# Nanobody variants against a DUF371 domain-containing protein

The target was a DUF371 domain-containing protein from Archaea.

Target sequence: MEITIVGTGHKNINATHKTTLEITKEPYLTPTGDCIVGINIDKSMVDFSEEIREKIRSSDKIIVEIIVGDLKETIVGKGHKDLILNHPTDIVIRKSNFICPRTLIINADKSANDLNREIVERLKKGENLIFKIIIL

Starting nanobody, numbered sequentially rather than by an antibody scheme: QVQLQESGGGLVQAGGSLRLSCAASGRTSGIRDMAWFRQTPGKEREFVAAIDLRGGITLYADSVKGRLTISRGNAKNTVSLQMNVLKPDDTAVYYCAAHDQRSDDGGDYWGQGTQVTVSS

Structure prediction before any mutation:
């Protein structure tokens, strides 16, 4: 099962947050958003089917692929039974086990700070981002 | 650095109520989310409730829905947990947690915890 989300880069993407990575429907980004790697996303968790939400909540292994042009970053984490998965604008990947309304997955092996810097430089130039969620 | 201070814990009889409070101090400008977790001895910390401070969207564990309510406090970066119809199973140390979108220190902060004891 796979969900594909498309967003855009922005000149203020730093991708330096040590524990999270975020994408958002919002059309702007200030320099203080260290976790945000994509804006203007075409869908958020509010757009998930309940079947998708149930599979995420019960999955011990969820793969997220971040694709910019010919470059790809792979992130692995897991769901949790208490995730609501319906936030209207924001999607957050967390290395920790912190749960909030914006959380997609926890215990991820990478955060924004772990992204290939070439991916980050392309995002800073405004290139499109593909955010793929793969539930095995 | 962010420091979290919980207050309001204590001893209460089953069916009673308590209100916990958590205040964030220090470098708080990046805090976006706050949450409550709880822990009994020998078990992992368990999620209780969370709030997205920007829009006020809340999230609850199934075990506490309808009895516990998280809300923003009057002061900036303060949350409370109203705990009603308390059960002995609610006995735990309750921890406040916060997530900071600016990550000089790694982004997640935890309080020292406050004990809630519900007697039968």
């Amino acid at each position: 099962m796979e969900i594909t989300i498309v967003g855009t880069g922005h000149k203020n993407i730093n991708a330096t947050h040590k524990t999270t990575l975020e994408i958002t429907k919002e059309p702007y980004l200030t320099p203080t958003g260290d976790c945000i790697v994509g804006i203007n996303i075409d869908k958020s968790m509010v757009d998930f089917s309940e079947e998708i939400r149930e599979k995420i909540r019960s999955s011990d292994k969820i793969i997220v692929e971040i694709i910019v042009g010919d470059l790809k970053e792979t992130i692995v984490g897991k769901g949790h039974k208490d995730l609501i998965l319906n936030h209207p604008t924001d999607i957050v990947i967390r290395k920790s086990n912190f749960i909030c309304p914006r959380t997609l997955i926890i215990n991820a092996d990478k955060s924004a700070n772990d992204l290939n810097r070439e991916i980050v430089e392309r995002l800073k130039k405004g290139e499109n981002l593909i955010f793929k969620i793969i539930i095995l | 650095q962010v420091q979290l201070q919980e207050s309001g814990g204590g001893l209460v009889q089953a069916g009673g109520s308590l209100r916990l409070s958590c205040a964030a101090s220090g470098r708080t400008s990046g805090i976006r989310d706050m949450a409550w977790f709880r822990q009994t001895p020998g078990k992992e910390r368990e999620f209780v409730a969370a709030i997205d401070l920007r829009g006020g969207i809340t999230l609850y564990a199934d075990s506490v829905k309808g009895r516990l309510t998280i809300s923003r406090g009057n002061a900036k970066n303060t949350v409370s947990l109203q705990m009603n119809v308390l059960k002995p199973d609610d006995t735990a140390v309750y921890y406040c947690a916060a997530h900071d979108q600016r990550s000089d220190d790694g982004g997640d902060y935890w309080g020292q915890g406050t004990q809630v004891t519900v007697s039968s």

Nothing was measured at the bench: all structures and effects on binding were computed predictions.

## CDR2 near target His87 and Cys100

The first variant carried Gly55→Thr in the binder's CDR2, where the glycine had no consistent contact with the target. The predicted effect was stronger binding, and the variant became the parent sequence, the base for further replacements. Thr55 only grazed target His87, so its contacts did little to explain the gain. Threonine is less flexible than glycine and may have steadied the loop.

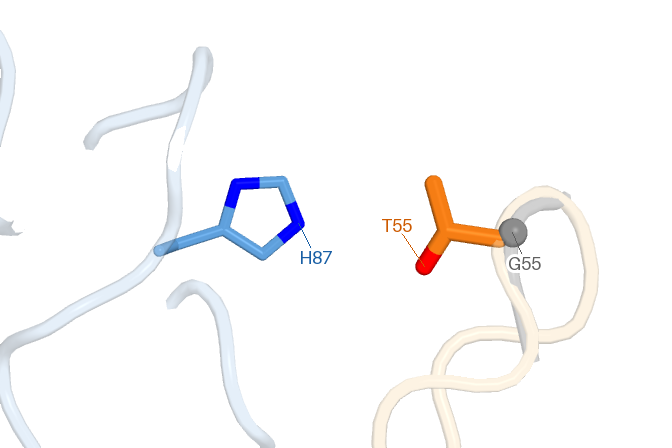
Gly55→Thr beside target His87, with the old residue in gray, the new one in orange and the target in blue. Each close-up shows one of several predicted models, with close polar atoms joined by dashes; the discussion ignores those that don't recur across predictions.

Asp52→Tyr replaced a CDR2 residue that hydrogen-bonded to target His87 and lay against target Arg102. The prediction placed this variant far below the parent sequence. Tyr52 rested on target His87 and hydrogen-bonded to it and to target Asp90 and Arg102, but the nanobody sat in a different pose. The large, uncharged side chain probably did not suit the original arrangement.

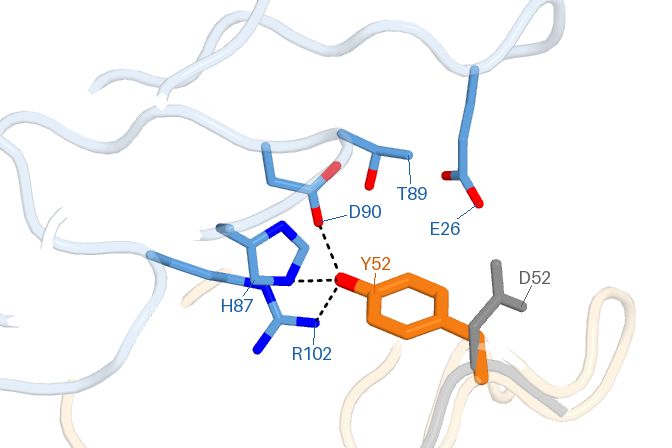
Asp52→Tyr near target His87, Asp90 and Arg102, with the old binder laid onto the new pose.

Asp52→Asn exchanged the same aspartate, beside target His87 and Arg102, for a neutral amide of similar size. Modelled binding was impaired, and Asp52 stayed. The pose changed again, leaving Asn52 in only marginal contact with target Glu26. Since both neutral replacements did worse, the negative charge near target Arg102 likely helped to position the nanobody.

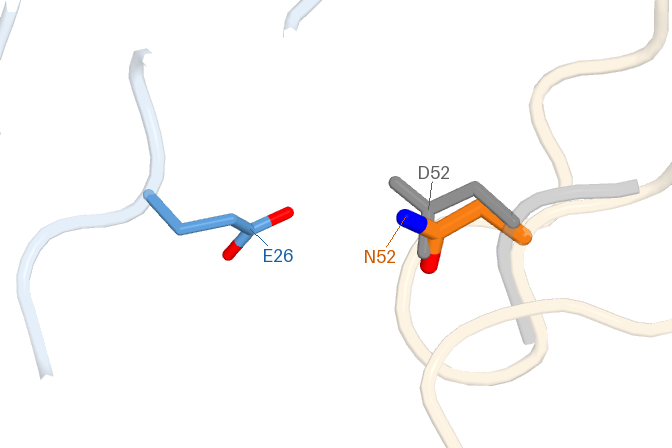
Asp52→Asn near target Glu26, with the old binder superimposed on the new pose.

Ala50→Ser added a hydroxyl to a CDR2 side chain that sat against target Cys100. This weakened predicted binding. Ser50 kept that contact and gained a hydrogen bond to the backbone of target Ile99, but the bond may not have repaid the cost of taking a hydroxyl out of water and into a largely nonpolar spot.

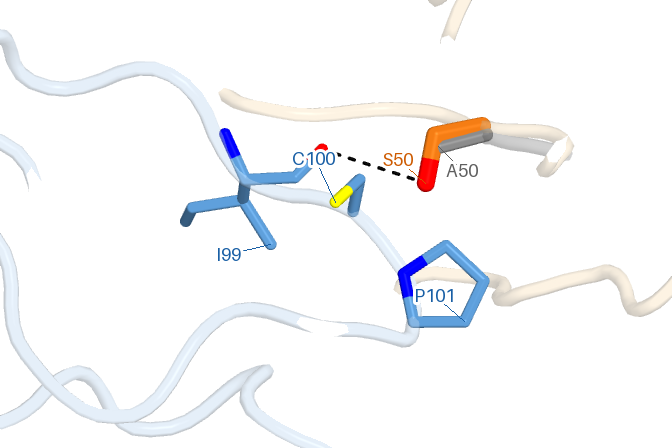
Ala50→Ser with target Ile99, Cys100 and Pro101.

## CDR3 between target Phe98 and His17

Asp108→Glu lengthened a CDR3 acid that hydrogen-bonded to target Ser96 and leaned on target Phe98. The variant ranked above the parent sequence in the prediction, and Glu108 was carried forward with Thr55. Its partners were unchanged, so the contacts gave no clear reason. The extra methylene may have let it reach them with better geometry.

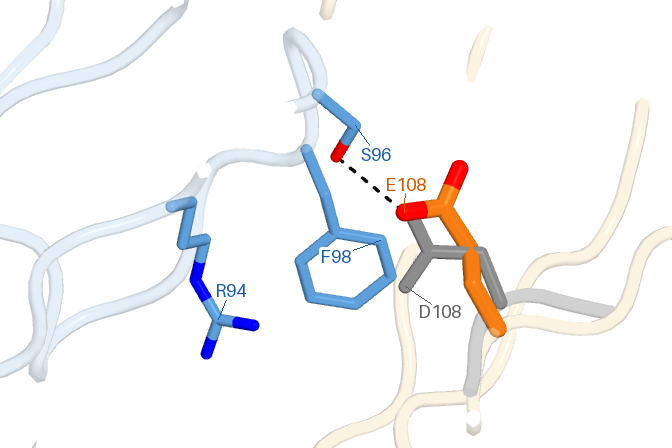
Asp108→Glu with target Arg94, Ser96 and Phe98.

Gln101→Arg put a positive charge at a CDR3 position that hydrogen-bonded to target Glu22 and touched target Cys35. Predicted binding was essentially preserved, and the parent sequence kept Gln101. The arginine still touched target Cys35, formed salt bridges with target Glu22 and Asp90, and shared a backbone hydrogen bond with target Asp34. It also approached target Arg102, where repulsion may have cancelled these gains.

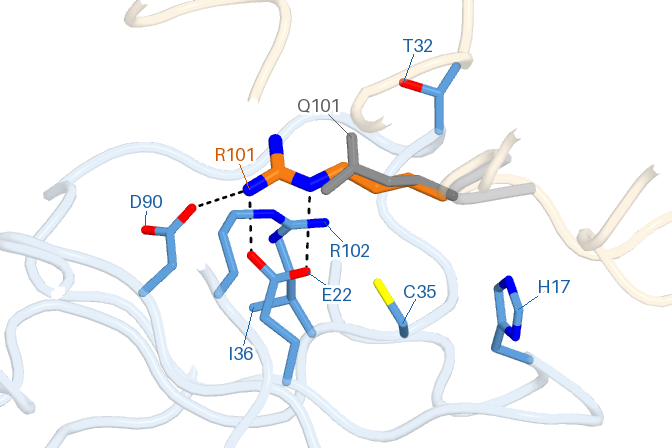
Gln101→Arg with target Glu22, Cys35, Asp90 and Arg102.

Ser103→Leu changed a CDR3 serine that lay against target His17, hydrogen-bonded to the backbone of target Thr16, and bonded to target Asp34 through both side chain and backbone. The computed effect was to weaken binding. Leu103 made only a backbone hydrogen bond to target His17, which suggested that a bulky nonpolar group could not settle against these polar loops.

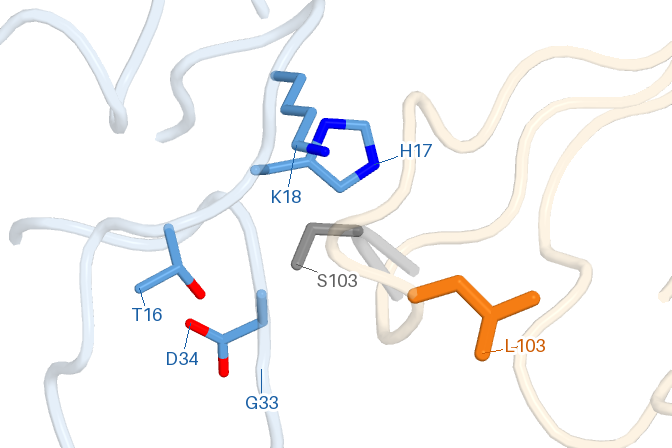
Ser103→Leu with target Thr16, His17 and Asp34.

His99→Ser shortened a CDR3 residue that contacted target Thr20, Arg94 and Phe98 and hydrogen-bonded to that arginine. Modelling put the variant ahead of the parent sequence, so Ser99 joined Thr55 and Glu108. The serine kept the hydrogen bond and the contact with target Phe98, while binder Ser103 gained a hydrogen bond to the backbone of target Lys18. Removing the ring may have eased crowding and let CDR3 fit more closely.

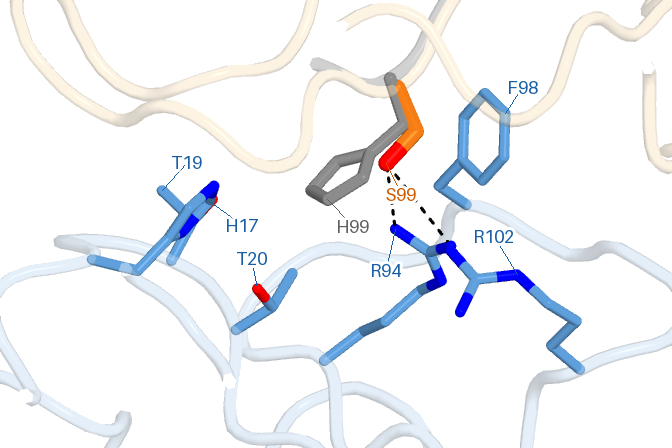
His99→Ser with target Thr20, Arg94 and Phe98.

## CDR1 and the middle of CDR3

Asp33→Asn neutralized a CDR1 residue that formed salt bridges with target Arg94 and Arg102 and rested on target Phe98 and Cys100. Binding was predicted to suffer. Asn33 still met the phenylalanine and cysteine, but a hydrogen bond to target Arg102 was all that replaced the salt bridges. A neutral amide was probably a poorer partner for the paired arginines.

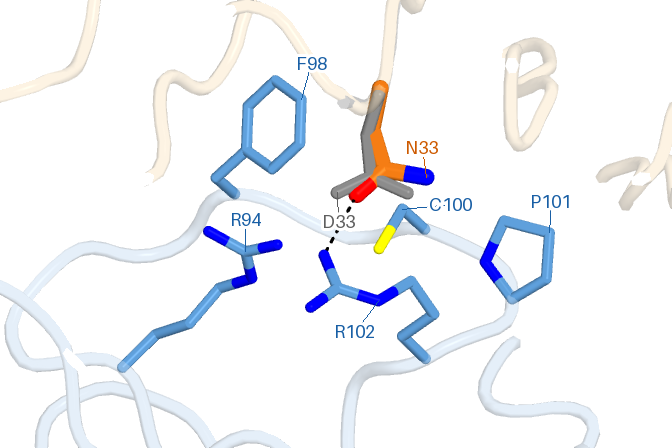
Asp33→Asn with target Arg94, Phe98, Cys100 and Arg102.

Ser103→Tyr placed an aromatic ring in CDR3, where the serine now touched target His17, hydrogen-bonded to the backbone of target Lys18, and used its own backbone to bond to target Asp34. The replacement reduced predicted binding. Tyr103 lost those hydrogen bonds and only brushed target His17 and Asp34. As with leucine, size was the likely problem.

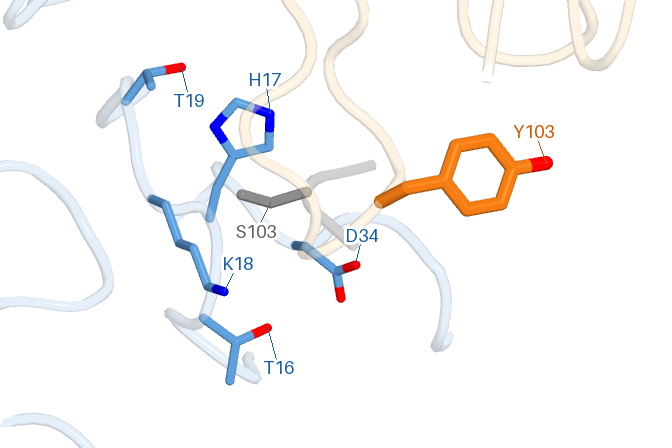
Ser103→Tyr with target His17, Lys18 and Asp34.

Ser103→Gly removed the side chain from the same site beside target His17, Lys18 and Asp34. The prediction put it about level with the parent sequence, which retained Ser103. Gly103 hydrogen-bonded through its backbone to target Lys18 and Asp34, and the backbone of binder Asp104 gained a bond to that lysine. Alongside the leucine and tyrosine results, this suggested that a close backbone approach mattered more than the hydroxyl.

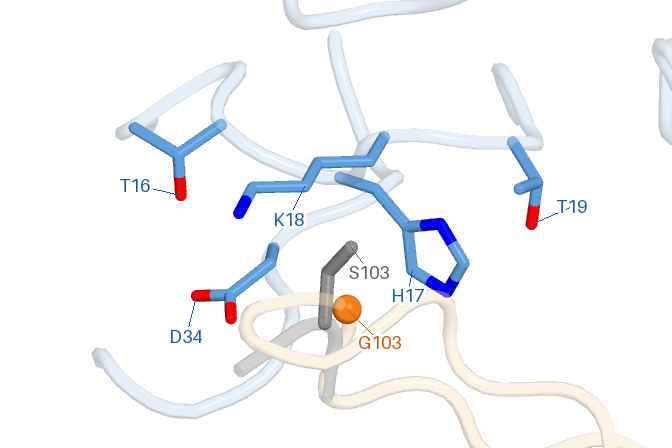
Ser103→Gly with target His17, Lys18 and Asp34.

Arg32→Asp reversed the charge of a CDR1 residue that formed a salt bridge with target Asp90 and lay against target Arg102 despite their like charges. Modelled binding was severely impaired. Asp32 paired with target Arg102, binder Arg54 took up target Asp90, and binder Gln101 gained contacts with target Thr20. However, binder Arg102 and Ser103 lost their contacts with target His17, and Ser103 lost its bond to target Lys18. The new charge pairing may have shifted the interface at the expense of CDR3.

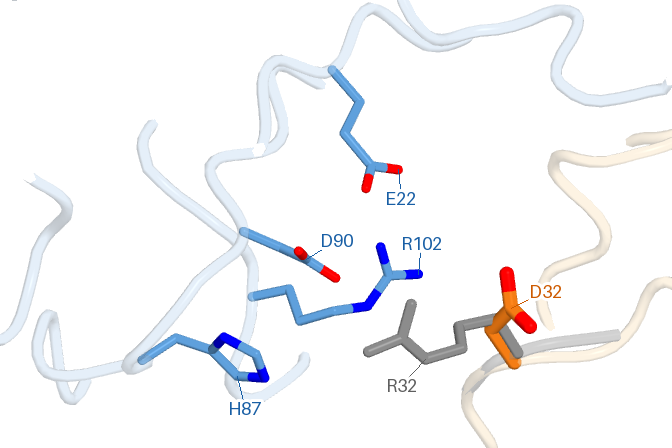
Arg32→Asp with target Asp90 and Arg102.

Asp33→Glu kept the charge but lengthened the CDR1 side chain that bridged target Arg94 and Arg102 and touched target Phe98 and Cys100. The predicted result was much weaker binding. Glu33 retained all these partners; elsewhere, binder Glu108 gained a salt bridge with target Arg94 and binder Ser103 lost its bond to target Lys18. These changes did not readily explain so large a drop. Taken with the asparagine result, it suggested that the site needed both the charge and the short reach of aspartate.

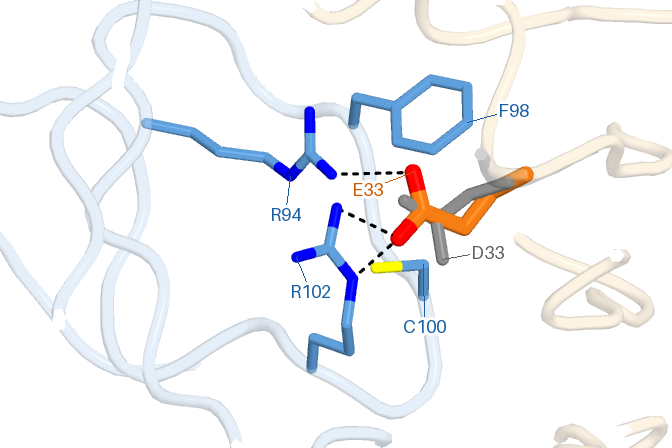
Asp33→Glu with target Arg94, Phe98, Cys100 and Arg102.

Ala35→Ser added a hydroxyl where CDR1 met target Phe98. The variant was computed to be roughly equal to the parent sequence, and Ala35 stayed. Ser35 kept the ring contact and hydrogen-bonded to the backbone of target Ile99. The new bond may have just offset the cost of burying a polar group.

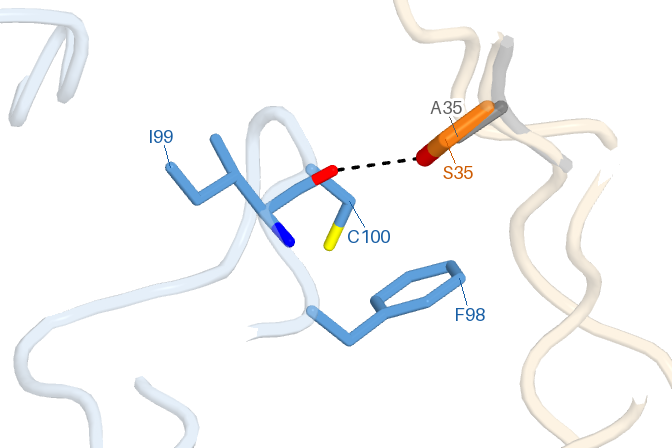
Ala35→Ser with target Phe98, Ile99 and Cys100.

Arg102→His changed the binder's own Arg102, in CDR3, whose only contact in the parent sequence was a backbone hydrogen bond to target His17. Predicted binding held about steady, and the replacement was not adopted. His102 kept that bond and touched target Thr32, while binder Ser103 lost its bond to target Lys18. A position that acted through its backbone probably depended little on its side chain.

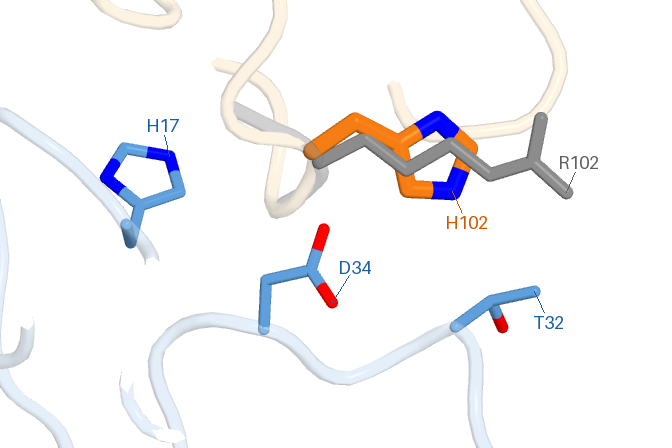
Binder Arg102→His with target His17, Thr32 and Asp34.

Arg32→Phe put an uncharged ring in place of the CDR1 arginine that paired with target Asp90 and lay along target Arg102. In the model, this weakened binding. Phe32 still rested on target Arg102 but could not form the salt bridge. Binder Arg54 paired with target Asp90 instead, coming close to the like charge of target Arg102, while binder Asp52 gained contact with target Pro101 and binder Ile57 left target Pro88. Both replacements at position 32 suggested that its salt bridge was worth more than relief from the neighbouring positive charge.

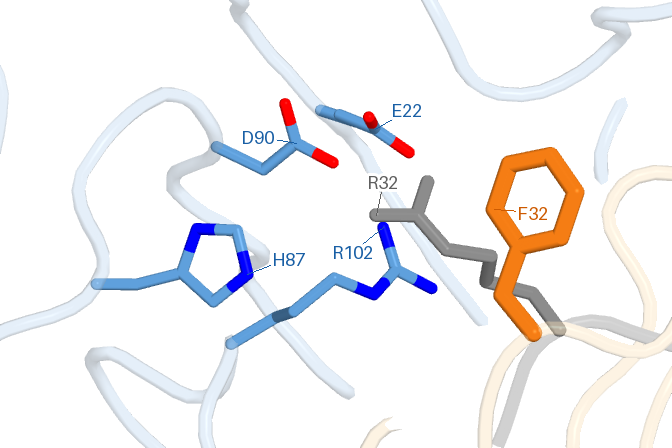
Arg32→Phe with target His87, Asp90 and Arg102.

## The whole interface

The best design combined Gly55→Thr, His99→Ser and Asp108→Glu. It was predicted to bind far better than the starting nanobody, and its interface was modelled with confidence.

Final sequence: QVQLQESGGGLVQAGGSLRLSCAASGRTSGIRDMAWFRQTPGKEREFVAAIDLRTGITLYADSVKGRLTISRGNAKNTVSLQMNVLKPDDTAVYYCAASDQRSDDGGEYWGQGTQVTVSS

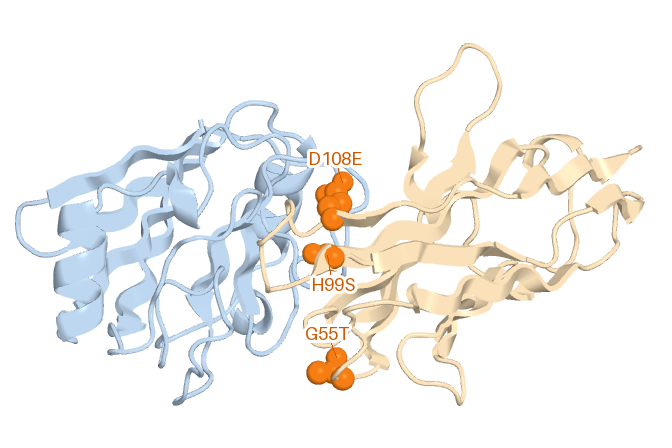
The final complex, with the target in pale blue, the binder in pale orange and the side chains that differ from the start as orange spheres.

The predictions favored a binder that matched the charged cluster of target Asp90, Arg94 and Arg102, with arginine at binder position 32 and aspartates at 33 and 52. Around target Phe98 and Cys100, they favored small binder residues (alanine at 50, alanine or serine at 35, serine at 99) together with the longer glutamate at 108. Threonine was preferred to glycine at 55. Binder Phe47, Ile57, Leu59 and Ala97 supplied further packing but were never varied. Along target His17 to Thr19 and Asp34, CDR3 made contact largely through its backbone and did best with serine or glycine at 103, while tolerating arginine at 101 and histidine at 102.

The changes to avoid, according to the predictions, were removing the charge at binder position 32, 33 or 52, reversing it at 32, lengthening Asp33, adding a hydroxyl at 50 and placing bulk at 103. An extra hydrogen bond or salt bridge was not in itself a sign of stronger predicted binding, particularly when the pose shifted or CDR3 lost contacts.